# Changing an antibody against an EF-hand protein, residue by residue

The target was an EF-hand domain-containing protein from Heterotrichida.

Target sequence, possibly a single domain (residues written without a prefix): MEENPQSSALDASPLSPNPEAKPLNAEEIAAFNDILVTYLTRHDTSRLEELFRLFDRNGNGTLSPLEIKTVMEQISGHGFSDDKLQNLLSIVDKNHDGQVDIREFISVMKRLTD

Starting antibody Fv (heavy chain H: and light chain L:, each numbered sequentially): VH: QVQLQESGPGLVKPSETLSLTCTVSGGSISGIGNLWGWIRQPPGKGLEWIGSIFSSGITIYNPSLKSRVTISVDTSKNQFSLKMNSMTAADTAVYYCARARLYFDFDPKPSISLLFDYWGQGTLVTVSS VL: QSALTQPPSVSGAPGQRVAISCTGSSAKIFRNTKIHWYQQLPRTAPKLLIYGSNKRPSGVPDRFSGSQSGTSASLVITGLQPEDEADYFCQSFVKSLPIFVFGTGTKVTVL

Every structure and binding effect here was inferred by computation, not observed.

## L:Y51Q

We begin with L:Y51Q, which left predicted affinity about the same. The framework tyrosine had no consistent contact with the target, and glutamine only brushed H78. H:R101 lost its hydrogen bond to the S76 backbone at no apparent cost. The starting design remained the baseline.

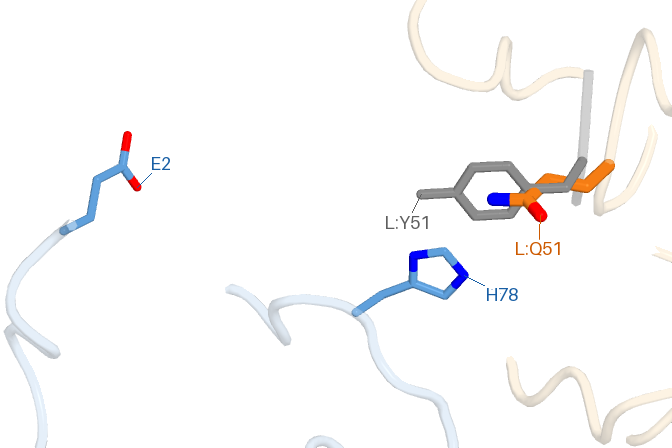
L:Y51Q is shown with E2 and H78, the old side chain in gray, the new one in orange and target residues in blue. Throughout, dashed lines are the polar contacts of just the one model drawn; a bond that most other predictions lack is treated as absent in the text.

## H:I58R and H:S111P

With H:I58R and H:S111P together, predicted affinity fell. H:I58 had rested against V37, and H:S111 had grazed L112. The mutant could not be placed reliably, so contacts offered no explanation, and neither change could be singled out. Both were dropped.

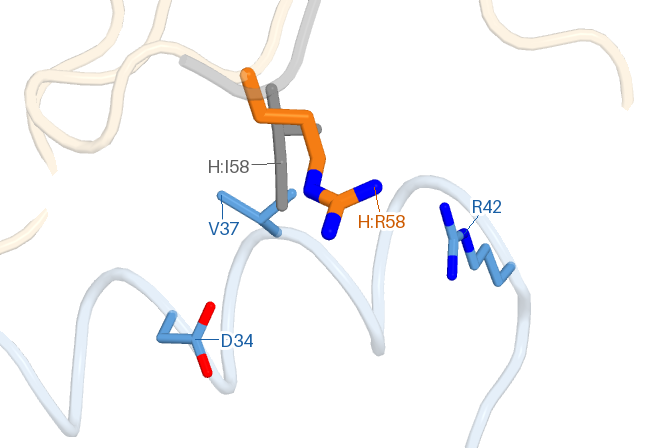
H:I58R is shown with target residues D34, V37 and R42.

## H:S56T

For H:S56T, computed binding went up. Serine had made no lasting contact, whereas threonine leaned against N33, perhaps helped by its extra methyl group. Elsewhere, H:F106 picked up N87 and H:P110 picked up R111, though L:N32 lost a hydrogen bond to the D114 backbone. This mutant became the baseline.

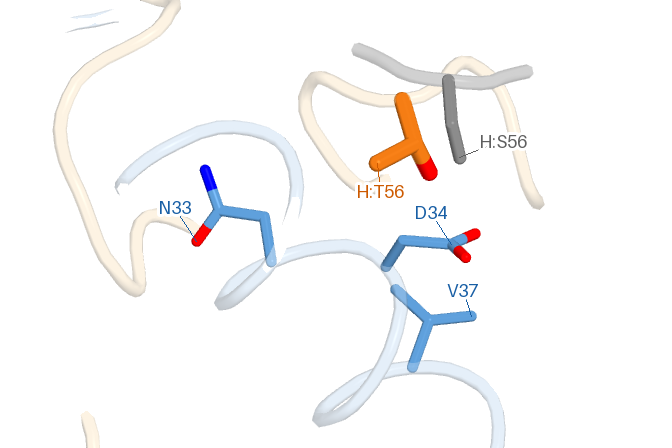
H:S56T is shown with target residues N33, D34 and V37.

## H:I32L

Predicted affinity decreased with H:I32L. Isoleucine had nestled among I29, F32, Q74 and I75, and leucine kept those neighbors while adding L24. However, the H:F106 contact with N87 and the H:P110 contact with R111 disappeared, and L:K55 came near the like-charged K84. The cost may therefore have arisen elsewhere in the interface. We kept isoleucine.

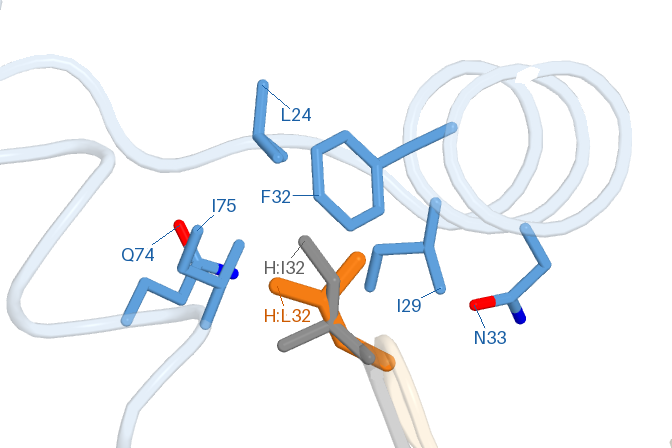
H:I32L is shown with target residues L24, I29, F32, Q74 and I75.

## H:I32R

At the same position, H:I32R held predicted affinity roughly level. Arginine left the largely hydrophobic patch for A30, A31 and D34, forming a salt bridge with D34 but approaching the positive R47. The antibody shifted, losing its backbone hydrogen bond from H:G33 to N33, while H:F104 gained F32 and M109. Gains and losses apparently balanced, and the baseline stood.

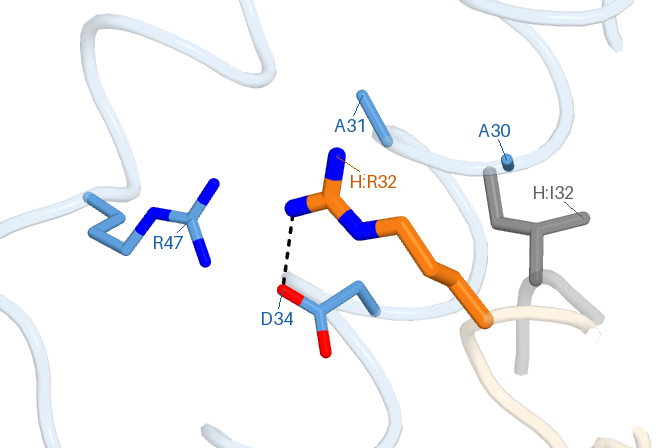
H:I32R is shown with A30, A31, D34 and R47, the old binder overlaid on the new pose.

## L:N32R

The L:N32R mutant had lower predicted affinity. Asparagine had lightly touched R111 and D114. Arginine lay against R111 and L112 and hydrogen-bonded to the R111 backbone, and L:R31 gained a salt bridge with D114. But the change also put positive charges side by side at R111, and that repulsion may have outweighed the added contacts. It was not kept.

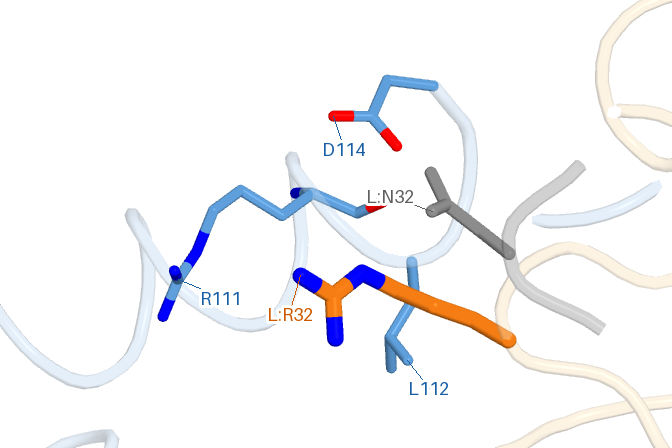
L:N32R is shown with target residues R111, L112 and D114.

## H:I58M and L:R31K

Pairing H:I58M with L:R31K made little difference to computed binding. Methionine covered V37 as isoleucine had, and lysine took over arginine's place against D114. Each change preserved its residue's chemistry, which may explain the tolerance, although the CDR-H3 loop lost some contacts. The baseline did not move.

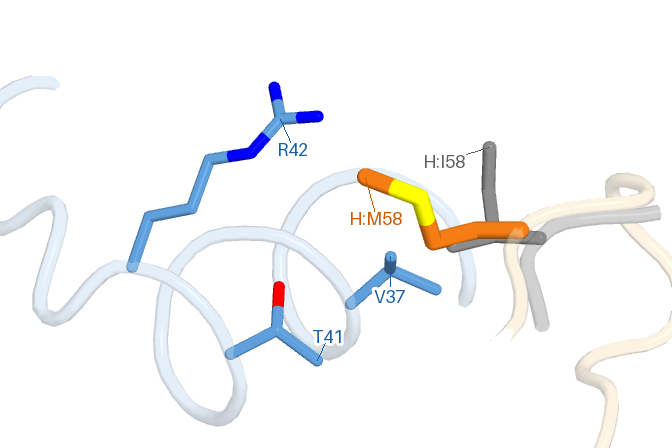
H:I58M is shown with target residues V37, T41 and R42.

## H:G33L

Computed binding went down with H:G33L. Leucine retained glycine's backbone hydrogen bond to N33 and reached L36 and I75. Meanwhile, H:I32 lost Q74 and H:R101 lost its hydrogen bond to the I75 backbone. A bulky side chain here probably disturbed its neighbors, so glycine stayed.

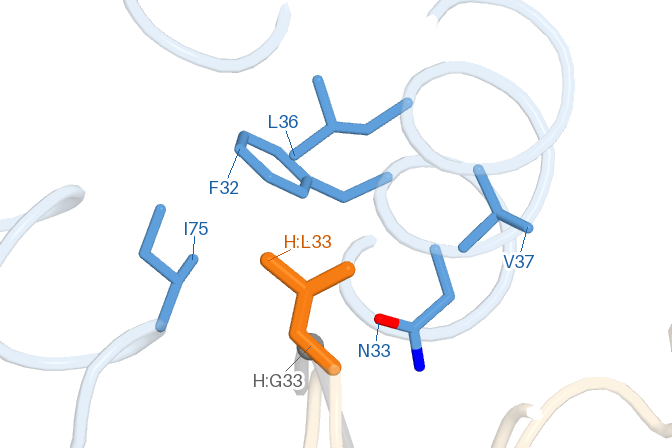
H:G33L is shown with target residues F32, N33, L36, V37 and I75.

## H:Y103D and H:F106D

Next came H:Y103D with H:F106D, and predicted affinity was essentially unchanged. H:Y103 had skimmed K84, and its replacement found no stable partner. H:F106 had sat against F80, N87 and L88, while aspartate there kept N87 and hydrogen-bonded to the L88 backbone. The pair could have concealed opposing effects, and it was not carried forward.

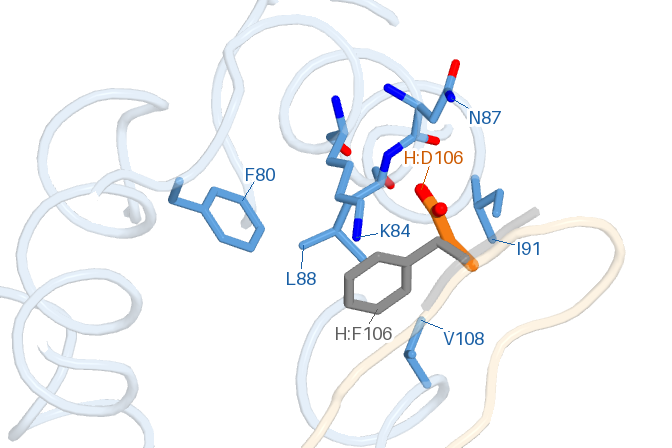
H:F106D is shown with target residues F80, K84, N87 and L88.

## H:S111T and L:S96K

Predicted affinity rose when H:S111T was combined with L:S96K. Before and after, the heavy-chain residue only grazed L112 and the light-chain residue only grazed H43. The contacts did not explain the gain, and neither change could claim it alone. Both entered the baseline, joining H:S56T.

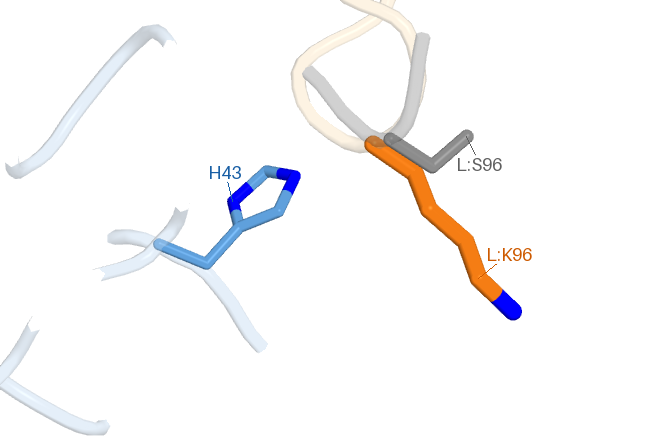
L:S96K is shown with target residue H43.

## L:S58T

With L:S58T, computed binding stayed about where it was. Neither serine nor threonine engaged the target consistently, so the added methyl group presumably had nothing to work on. We retained serine.

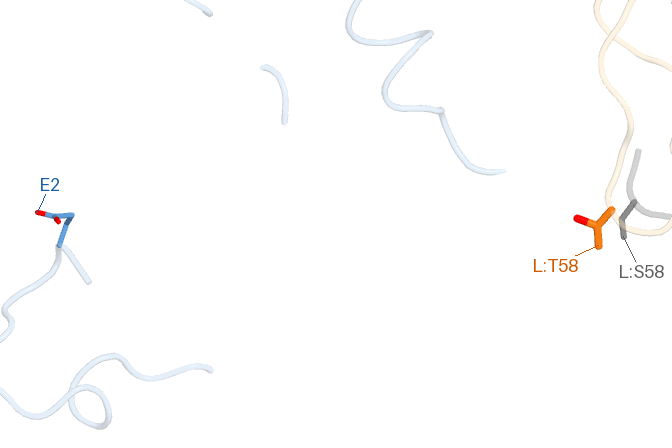
L:S58T is shown with target residue E2.

## H:D105E

H:D105E produced no appreciable shift in predicted affinity. Aspartate had been in marginal contact with K84 and L112, and glutamate was similarly loose against K84 and N87. Nearby, H:D107 gained N87. Lengthening the acidic side chain secured no salt bridge, and the baseline held.

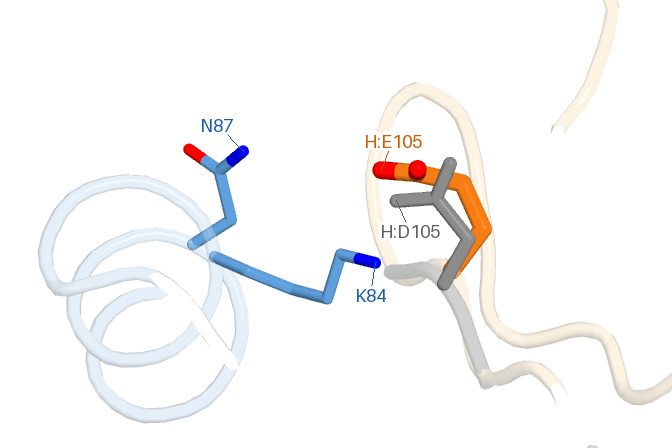
H:D105E is shown with target residues K84 and N87.

## H:I32R and H:L115I

When H:I32R returned alongside H:L115I, predicted affinity fell sharply. The antibody shifted again, and arginine lay against A30 and D34, near R47, this time without the salt bridge. H:L115 had contacted H78, which isoleucine failed to hold. Arginine alone had been tolerated, but on an earlier baseline, so the loss could not be pinned on H:L115I. Neither change was kept.

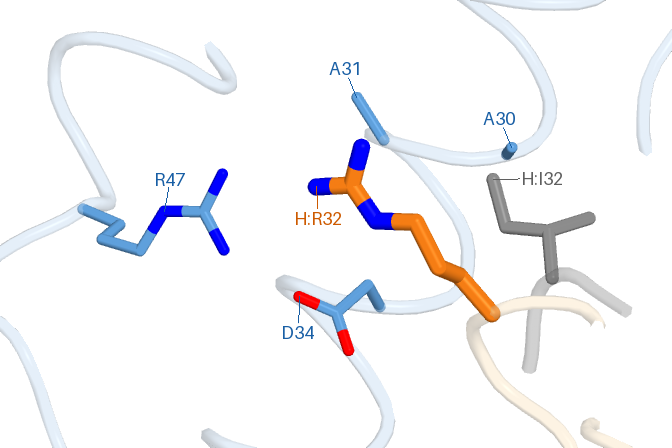
H:I32R is shown with A30, A31, D34 and R47, the old binder overlaid on the new pose.

## H:L102G

Predicted affinity was far lower for H:L102G. Leucine had pressed against L36, and with glycine there was no dependable model of the complex. Removing the side chain plausibly took away a hydrophobic anchor and loosened CDR-H3, though no contacts were available to confirm it. Leucine stayed.

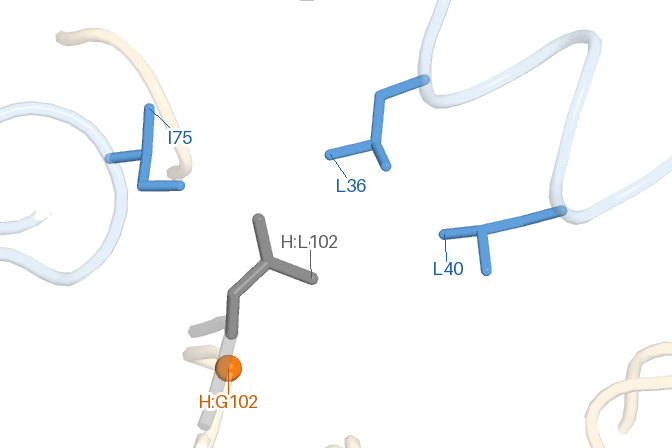
H:L102G is shown with target residues L36, L40 and I75.

## H:F106Q

H:F106Q lowered predicted affinity. The ring had fitted among F80, N87, L88 and L112, whereas glutamine turned to K84 and hydrogen-bonded to its backbone. H:F104 also lost I75 and its own backbone bond to K84. Lost nonpolar packing was a likely cost, although aspartate here had been tolerated in the company of H:Y103D. We kept phenylalanine.

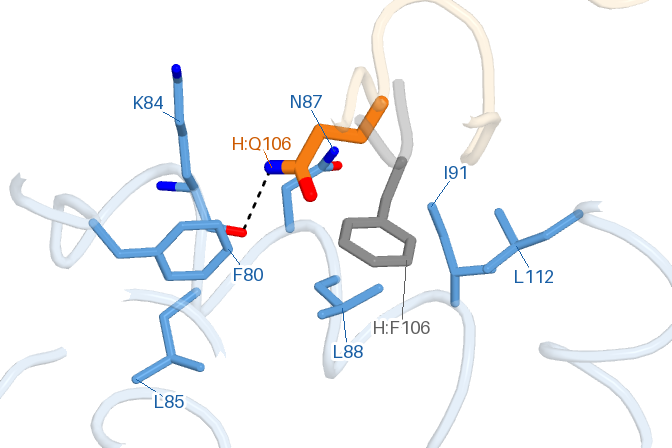
H:F106Q is shown with target residues F80, K84, N87, L88 and L112.

## H:Y103D

On its own, H:Y103D increased predicted affinity. Tyrosine had lain against K84, and aspartate now formed a salt bridge with it, a likely source of the gain. H:T56 also reached V37 and H:L102 reached I75, while H:L115 and L:Y51 let go of H78. That bridge had been absent when H:F106D came along on an earlier baseline, so it seemed to depend on its surroundings. This mutant became the baseline.

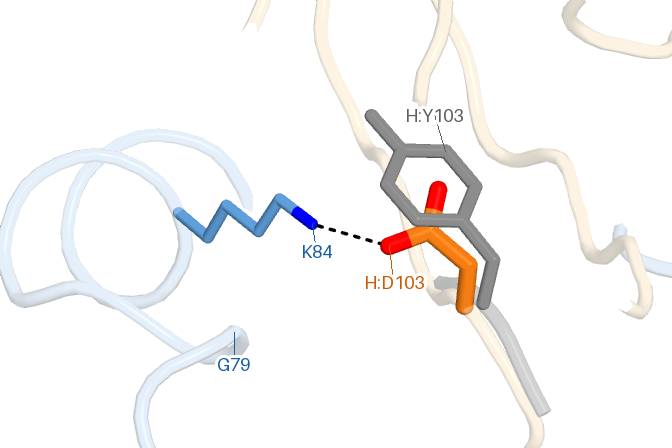
H:Y103D is shown with target residues G79 and K84.

## L:K95P and L:P98N

Computed binding went down steeply with L:K95P and L:P98N. Proline kept lysine's backbone hydrogen bond to H43, but lost the bond to the L112 backbone and the contact with T113. L:P98 had only brushed L40, while asparagine hydrogen-bonded to the backbones of L40 and T41. Farther away, H:S30 and H:G31 lost their backbone bonds to N33. Moving a proline may have reshaped CDR-L3, but the two effects could not be separated. Both changes were discarded.

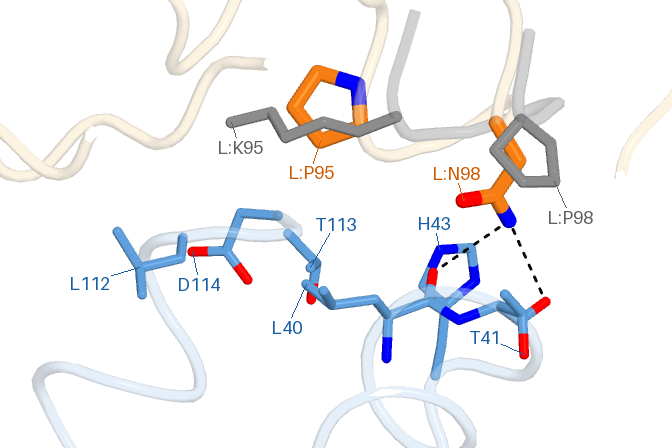
L:K95P and L:P98N are shown with target residues L40, T41, H43, L112 and T113.

## What this target wanted

The best design carried H:S56T, H:Y103D, H:S111T and L:S96K. Its predicted affinity was far higher than that of the starting design, and its interface was modelled with confidence.

Final sequence: VH: QVQLQESGPGLVKPSETLSLTCTVSGGSISGIGNLWGWIRQPPGKGLEWIGSIFSTGITIYNPSLKSRVTISVDTSKNQFSLKMNSMTAADTAVYYCARARLDFDFDPKPTISLLFDYWGQGTLVTVSS VL: QSALTQPPSVSGAPGQRVAISCTGSSAKIFRNTKIHWYQQLPRTAPKLLIYGSNKRPSGVPDRFSGSQSGTSASLVITGLQPEDEADYFCQSFVKKLPIFVFGTGTKVTVL

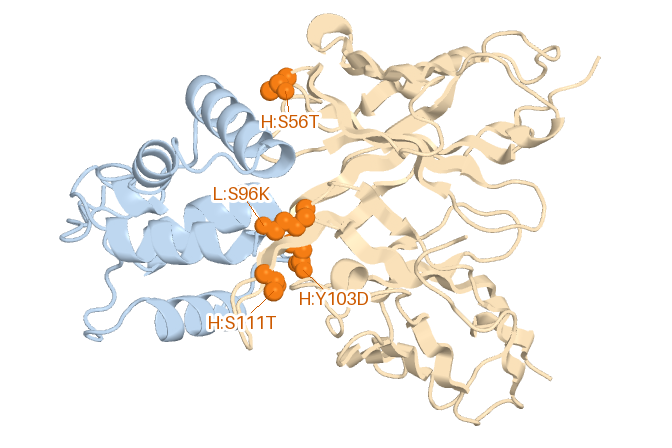
The final complex is shown with the target in pale blue, the binder in pale orange and the changed side chains as orange spheres.

So what did the predictions favor? First came hydrophobic side chains from CDR-H3 against the target's helices. H:L102 met F32, L36 and I75; H:F104 met M72, I75 and L112; and H:F106 met F80, L88 and V108. H:P110 and H:I112 helped cover L112. From the other heavy-chain loops, H:I32 sat by I29 and F32, while H:F54, H:T56 and H:I58 gathered around V37.

Around that core, the predictions favored well-placed polar groups. The acidic H:D103 paired with K84, and the backbone of H:S30, H:G31 and H:G33 bonded to N33. L:R31 and L:N32 held the D114 backbone, and L:K95 linked H43 with L112. H:T111 and L:K96 helped as a pair, for reasons the contacts left open.

The predictions argued against stripping the side chain from H:L102, adding bulk at H:G33, putting leucine at H:I32 or glutamine at H:F106, and bringing a positive charge up to R111. They also disfavored three paired changes: H:I58R with H:S111P, H:I32R with H:L115I, and L:K95P with L:P98N. Extra contacts at the changed residue were not enough, since several mutants gained them while predicted affinity fell.